# Side-chain replacements in a minibinder against a tRNA methyltransferase

The surface covered by the binder consisted of a helix, the strand beside it and a long adjoining loop on a bacterial tRNA (guanine-N(7)-)-methyltransferase. Hydrophobic side chains lay there among amides and charged groups.

Target sequence: MPRKKYQKISELKTFANVLQPAKPKRINWHAIFSNDRPLILELGCGSGVYTRELAKLFLKKNFVGVDTKGARLWQGAKIALADNLTNVHFLRARVENIESYFALLPLAKGEAGRGSVSQIWLTFPDPFPKKRQAKHRLTAPKFLEMYKKILAPGGELHLKTDDLNLLNYSVETLINAGFRVTEIINNLYVFPVLSFPPALPRGRRKRESRKKTNEILYIQTVYEKKHLAQGKQIHYLKAMR

Starting binder: DKEKMDQIIFYLAFLAQQDGLSEEEVTEMFENPSEEAYKKLEEIAKKKSDNEKKVMKYVKKYFEEKLK

Predicted starting complex, target first:
């Protein structure tokens, strides 16, 4: 018999790889993982397919999948336990509170704390297509300011989306927030990667502006396969703090 | 600042390719600035950017610097 949502949420409390803090608070991720390896977040991870697949490819990196929906986290956490993935944890939290969970203490008075997160992944986030909804987009300015606080220097933000307007919006907000956009790929699975150096006049030479293809970009979820079958295009960007 | 200008130019070049211009056409527009290129970029920015005026200020600066 399939478990009901209430039963999944109740069982979720017993999973060693799930954190469900009652209030936003700093978490000692080094203690949680028992190492100081680079930390990678997936925000809005759903059932955590990307989180788990990345963890299998990169055993020397730590992964945290963040979502608010307990039943989706239950599925992801259960599979990760069955697969013995020790470099994956899930956090039941709102992205609006993410700064609290990942910020380090300031090193000196007036200094922002050093971020511990090496990468943030936004995989098929809700595009919120109406202009009045823009503040809810995960690349809206308020979220980008929070990401800058938790990302380590040189830390990366990655966006994978099937919404071209969200892609274009995100490039503009990232630039305005002081991120350096290093890669933009339109229609990821059909065309070669095109990347420009940040200084276009000095980067006009034939030097490869193309992003190298790697396994991470081509991990396909059930959701992604469905959209590709409908003829939708998948877009990607990478930006650095 | 210079880095933000370079980032905006990079983005506008990408928007032009998204709008159907070839890599060669985009390269030519920025390597050999012209009034025609400026108007084309303005059209693209109006269509695809939420910040056309800001973007086009950077384009104007870039074109002026290139022509020196």

The binder had 68 residues, so every position numbered above 100 belongs to the target. Each variant was built from the best design so far, called the parent sequence, and compared with it. All structures, and all judgments of whether binding rose, fell or held, were computed rather than measured.

## 1. F10→W

F10, in the binder's first helix, rested against target V181, I184 and F196. The modeled complex suggested that F10→W tightened binding. Tryptophan kept those partners and also reached E183 and S195, so its larger ring probably covered more of the strand and loop. The variant became the parent sequence.

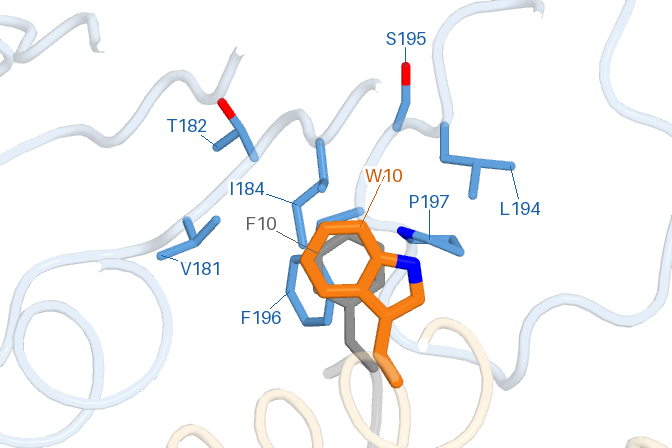
F10→W beside V181, I184, S195 and F196, with the old side chain gray, the new one orange and target residues blue. These views use one predicted model apiece and draw its polar contacts as dashes; the text counts only contacts that most of the models share.

## 2. Y11→F and Q18→F

Y11 lay against N168, V171 and E172 on the target helix, hydrogen bonding to E172 and the N168 backbone, while Q18 grazed L164, N168 and N186. Introducing Y11→F and Q18→F sharply lowered the predicted affinity, and no reliable complex emerged. Losing the tyrosine hydroxyl was a plausible cause, although a bulky ring at position 18 may also have interfered.

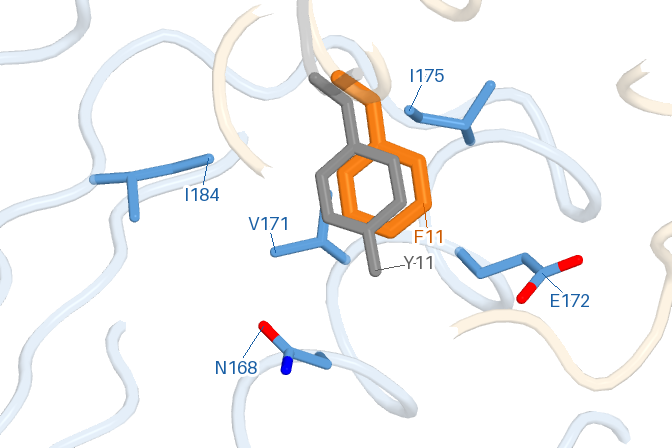
Y11→F near target N168, V171 and E172.

## 3. K4→D and I9→Q

K4 leaned on target I175 and N176, whereas I9 had no lasting partner on the target. With K4→D and I9→Q, the binder was expected to bind far less strongly, and its placement became uncertain. Aspartate lacks the long aliphatic stem that lysine could lay over I175, and glutamine may have weakened the binder's own packing.

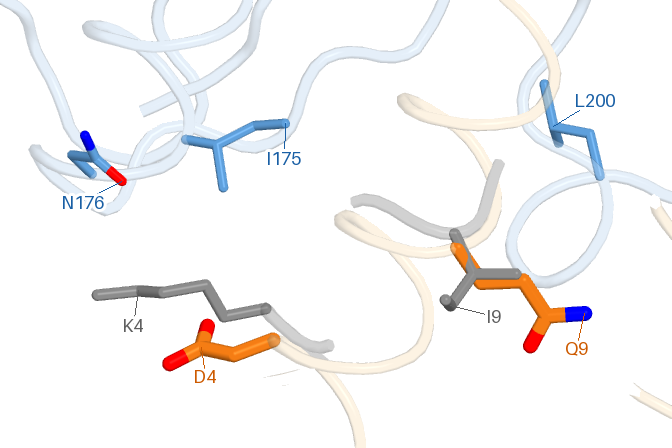
K4→D and I9→Q with target I175, N176 and L200.

## 4. E3→D and W10→Y

E3 brushed target R180 and F196, and W10 covered V181, E183, I184, S195 and F196. Modeling indicated that E3→D with W10→Y loosened binding. The binder shifted, and Y10 hydrogen bonded to the I184 backbone and met P197 but left V181. That lost hydrophobic contact may have outweighed the new bond, though the shorter D3, still only grazing R180, could have contributed.

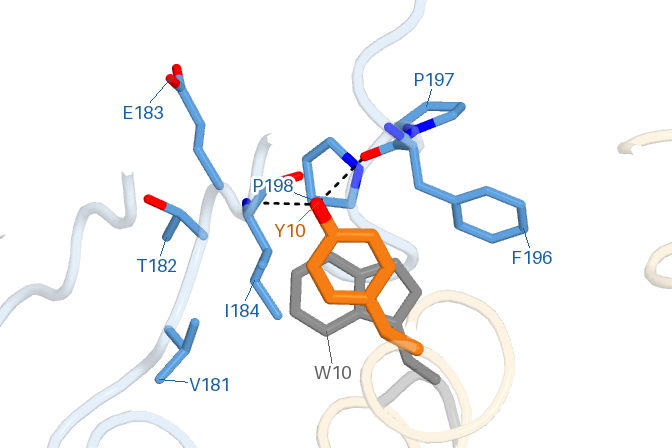
W10→Y among target V181, I184, F196 and P197.

## 5. Q7→S and L15→M

Q7 packed against target I175, R180 and F196 and hydrogen bonded to the V181 backbone; L15 only skimmed N168. Introducing Q7→S and L15→M greatly reduced the computed affinity and left no dependable binding arrangement. Serine was probably too short to reach the strand, but its effect was not separated from that of methionine.

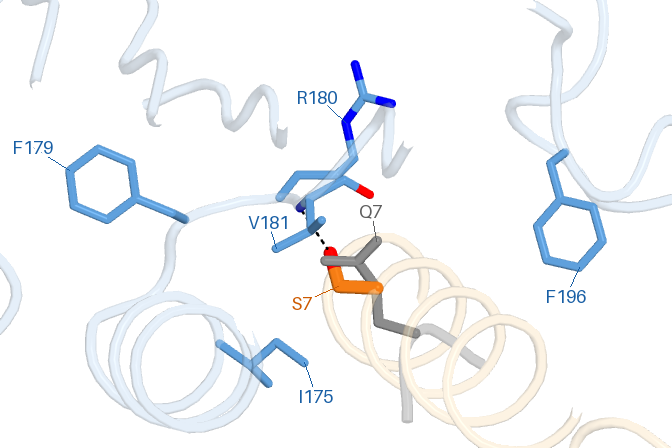
Q7→S near target I175, R180 and V181.

## 6. W10→Y, V26→M and Y62→V

W10 spanned the target's strand and loop, while V26 in the second helix and Y62 in the fourth made no steady contact with it. Edited by W10→Y, V26→M and Y62→V, the binder was predicted to bind much less strongly. Y10 touched I184 and hydrogen bonded to the L194 backbone, M26 reached F196, and V62 stayed clear. Tyrosine again gave up V181, perhaps because its hydroxyl drew the ring toward a polar partner. Shrinking Y62 may also have disturbed the fold.

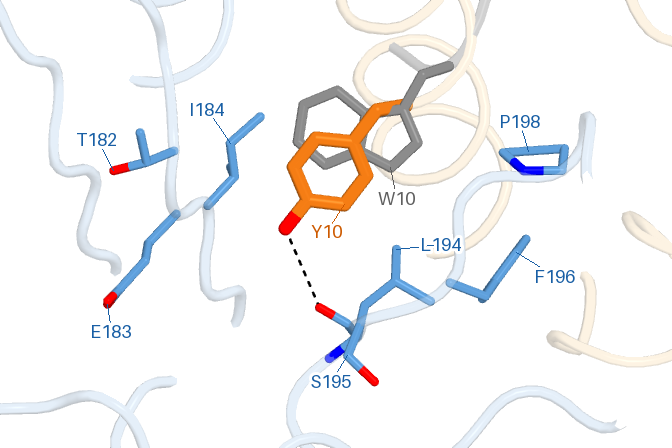
W10→Y with target I184, L194 and F196.

## 7. D6→N

D6, in the first helix, made only glancing contact with target F196. The model suggested that D6→N weakened binding. Asparagine touched F196 just as lightly, so local contacts did not explain the loss. Farther away, K48 lost its backbone hydrogen bond to N168 and D50 left Y169, while Q18 and S49 gained hydrogen bonds.

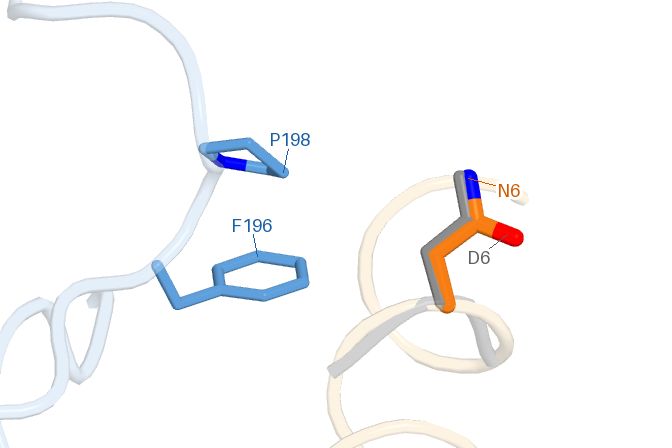
D6→N beside target F196 and P198.

## 8. E31→W and D50→K

E31 had no regular target partner. D50, in a binder loop, touched Y169 and hydrogen bonded through its backbone to E172, close to that residue's like charge. Introducing E31→W and D50→K lowered the predicted affinity. K50 kept those contacts and packed against E172, and W31 found A199, but the binder shifted. Removing the apparent repulsion was not enough, and the contacts gave no clear reason why.

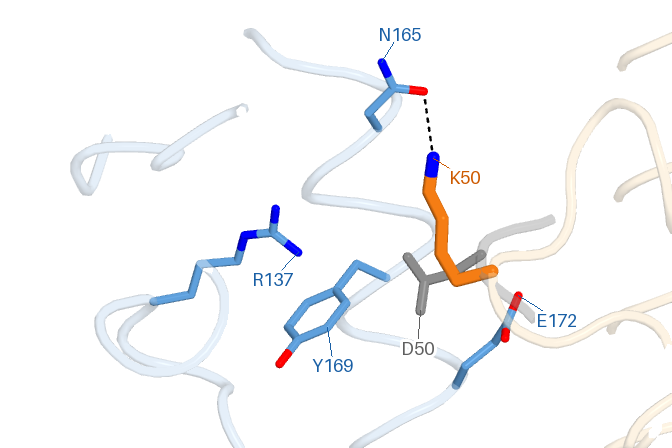
D50→K near target Y169 and E172.

## 9. L15→H and F30→M

L15 lightly touched target N168, and F30, in the second helix, had no persistent target contact. Carrying L15→H and F30→M, the binder was expected to bind far more weakly, and no trustworthy complex was obtained. Since neither original residue contributed much directly, both may have served to support the binder's helices.

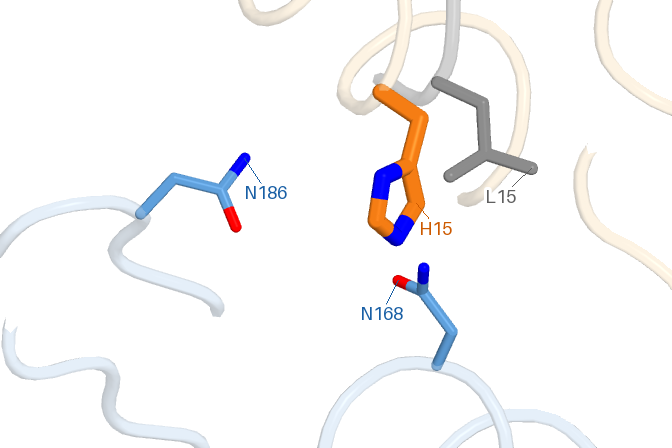
L15→H near target N168 and N186.

## 10. F30→Y

F30 was next replaced alone, again starting without a steady target partner. The modeled complex suggested that F30→Y loosened binding. Y30 made no lasting contact either, leaving the result unexplained at the interface. The added hydroxyl may have suited the binder's own packing poorly.

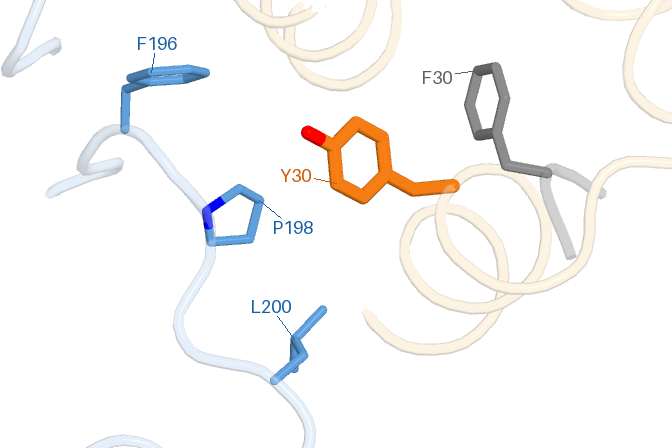
F30→Y with target F196, P198 and L200.

## 11. E3→R

E3, near the start of the first helix, lay at the fringe of target R180 and F196. Introducing E3→R reduced the computed affinity. The new arginine placed a positive charge close to R180, so repulsion was the likely cause.

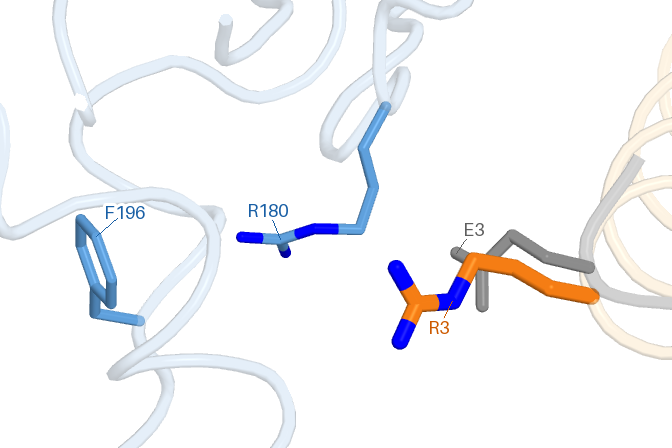
E3→R beside target R180 and F196.

## 12. E3→R and K4→R

E3 sat lightly against target R180, and K4 packed on I175 and N176. With E3→R and K4→R, the binder was predicted to bind less strongly. R3 hydrogen bonded to the G178 backbone and lay against R180, but the like charges remained close. R4 only brushed the partners of lysine. The added hydrogen bond apparently could not offset these drawbacks.

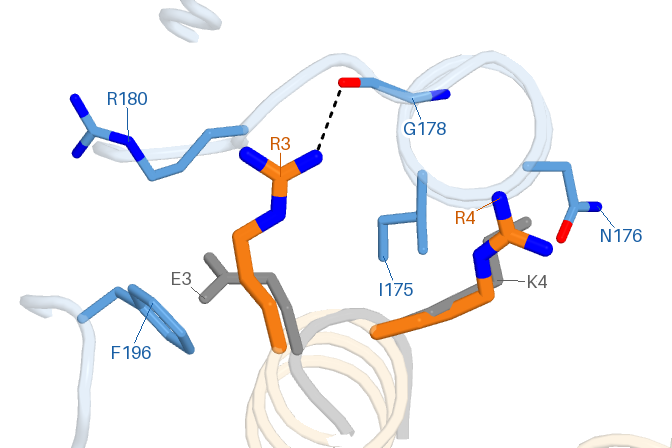
E3→R and K4→R with target I175, N176, G178 and R180.

## 13. F14→N and Q17→L

F14 rested on target I184, N186 and L194, while Q17 had no stable contact. Modeling indicated that F14→N with Q17→L tightened binding. N14 stayed against I184 and hydrogen bonded to N186, suggesting that an amide suited this partly polar spot. Hydrogen bonds also formed from Q18 to N168, S49 to E172 and K54 to N176. L17 stayed off the target but may have helped, since leucine favors helices. Both replacements entered the parent sequence.

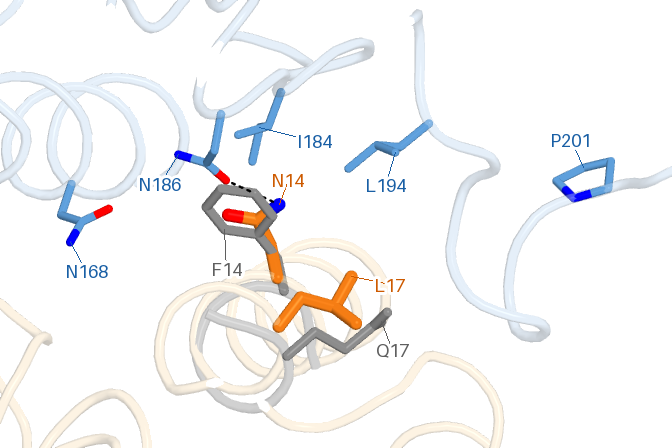
F14→N and Q17→L with target I184, N186 and L194.

## 14. Y11→V and K48→R

Y11 packed and hydrogen bonded along the target helix, and the backbone of K48, in the binder's third helix, bonded to N168. Introducing Y11→V and K48→R sharply lowered the predicted affinity, with no convincing placement of the binder. Valine offered neither ring nor hydroxyl, making it the likelier cause, whereas arginine preserved the charge and backbone at position 48.

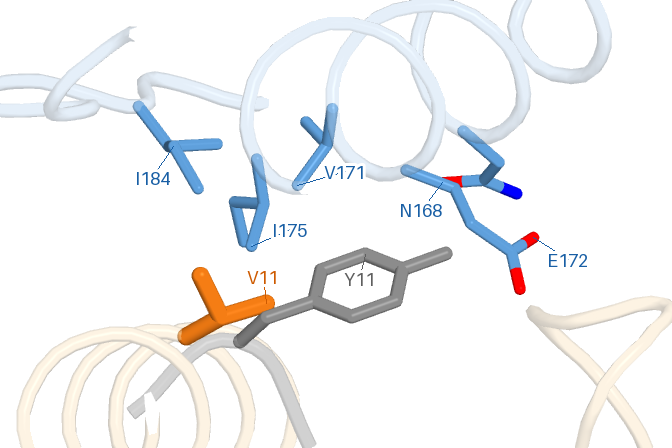
Y11→V near target N168, V171 and E172.

## 15. Q7→M, Y11→D and S49→F

Q7 hydrogen bonded to the target's V181 backbone, and both Y11 and the loop residue S49 bonded to E172. After Q7→M, Y11→D and S49→F, the binder was expected to bind much less strongly, and its position could not be established. Each replacement removed a side-chain hydrogen bond donor, and aspartate could also have repelled E172. Any of these changes might have sufficed.

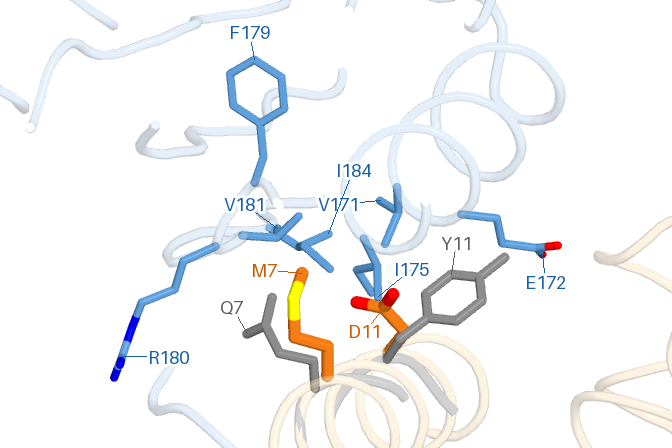
Q7→M and Y11→D laid onto the parent sequence's pose, with target V171, E172, I175 and V181.

## 16. W10→F and V55→I

W10 now covered target V181 through I184, along with F196 and P197, while V55 in the fourth helix grazed E172. The modeled complex suggested that W10→F with V55→I tightened binding. F10 held V181, T182, I184 and F196 and reached L194; I55 still only grazed E172. D50 exchanged its earlier contacts for a salt bridge with K131, and N51 hydrogen bonded to E172.

Tryptophan had been favored in the first variant, when its neighbor was F14. The preferred ring may have changed with N14, or isoleucine may have supplied the gain through internal packing. Both replacements were carried forward.

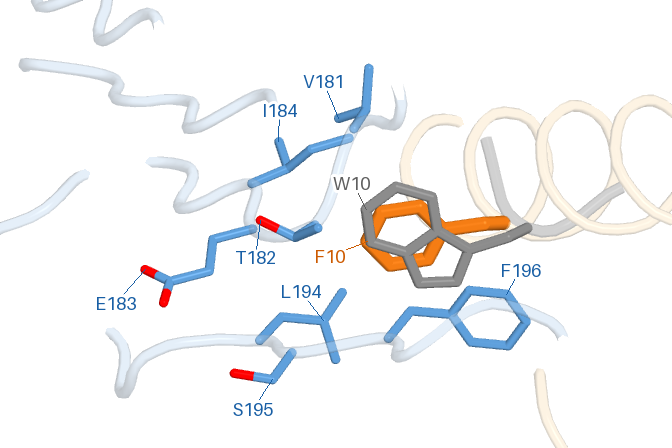
W10→F among target V181, I184, L194 and F196.

## 17. D6→E, Q7→N and E52→Y

D6 skimmed target F196, and E52 had no steady partner. Q7 lay against I175, R180 and V181, bonding to the V181 backbone. Introducing D6→E, Q7→N and E52→Y raised the predicted affinity. N7 preserved the contacts of glutamine, E6 and Y52 made no lasting ones, and E3 settled against R180. The shorter amide may have drawn the helix closer, but no replacement could be credited alone. This variant became the parent sequence.

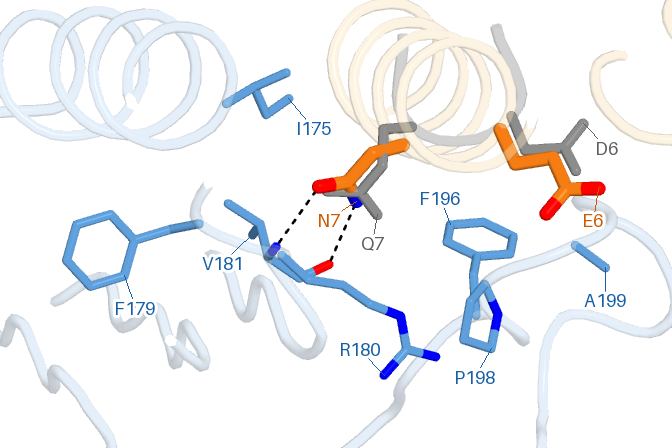
Q7→N and D6→E with target I175, R180, V181 and F196.

## 18. E23→N, T27→V and Y58→E

E23 brushed target L194, while T27, also in the second helix, and Y58 in the fourth had no consistent target contact. With E23→N, T27→V and Y58→E, the binder was predicted to bind far less strongly. None of the new residues engaged the target, and N7 lost its packing against V181. Such small contact changes hardly explained the drop, although glutamate in place of an aromatic ring may have unsettled the fold.

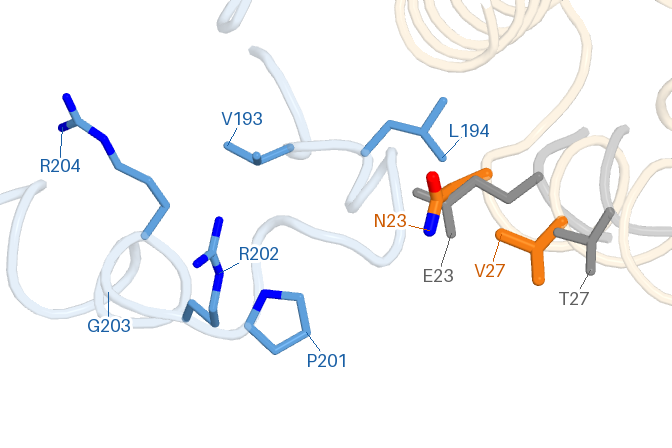
E23→N and T27→V near target L194, P201 and R202.

## The best design and the target's preferences

Variant 17 was the best overall, with a confidently modeled interface and predicted binding far stronger than at the start. It carried D6→E, Q7→N, F14→N, Q17→L, E52→Y and V55→I, and position 10 had returned to phenylalanine.

Final binder: DKEKMENIIFYLANLALQDGLSEEEVTEMFENPSEEAYKKLEEIAKKKSDNYKKIMKYVKKYFEEKLK

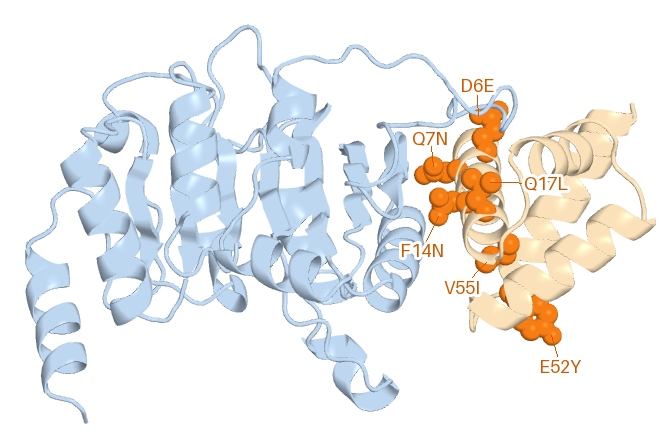
The final complex, with the target pale blue, the binder pale orange and side chains that differ from the start shown as orange spheres.

The predictions favored an interface carried by the binder's first helix. Position 7 suited an amide that could bond to the target's V181 backbone, and position 10 a phenylalanine or tryptophan over V181, I184 and F196. Tyrosine at 11 combined packing on V171 with hydrogen bonds to N168 and E172; every variant that replaced it fared far worse, though always with other changes present. Amides at 14 and 18 matched N186 and N168, and K4 and I8 covered I175.

At the edges, the favored design paired E3 with target R180 and D50 with K131, while S49 and N51 hydrogen bonded to E172. The predictions argued against arginine at 3, asparagine at 6 and tyrosine at 30 and, less directly, against tyrosine at 10. They also advised care with hydrophobic residues that had little target contact, such as L15, Y58 and Y62, which may have held the binding helix in place.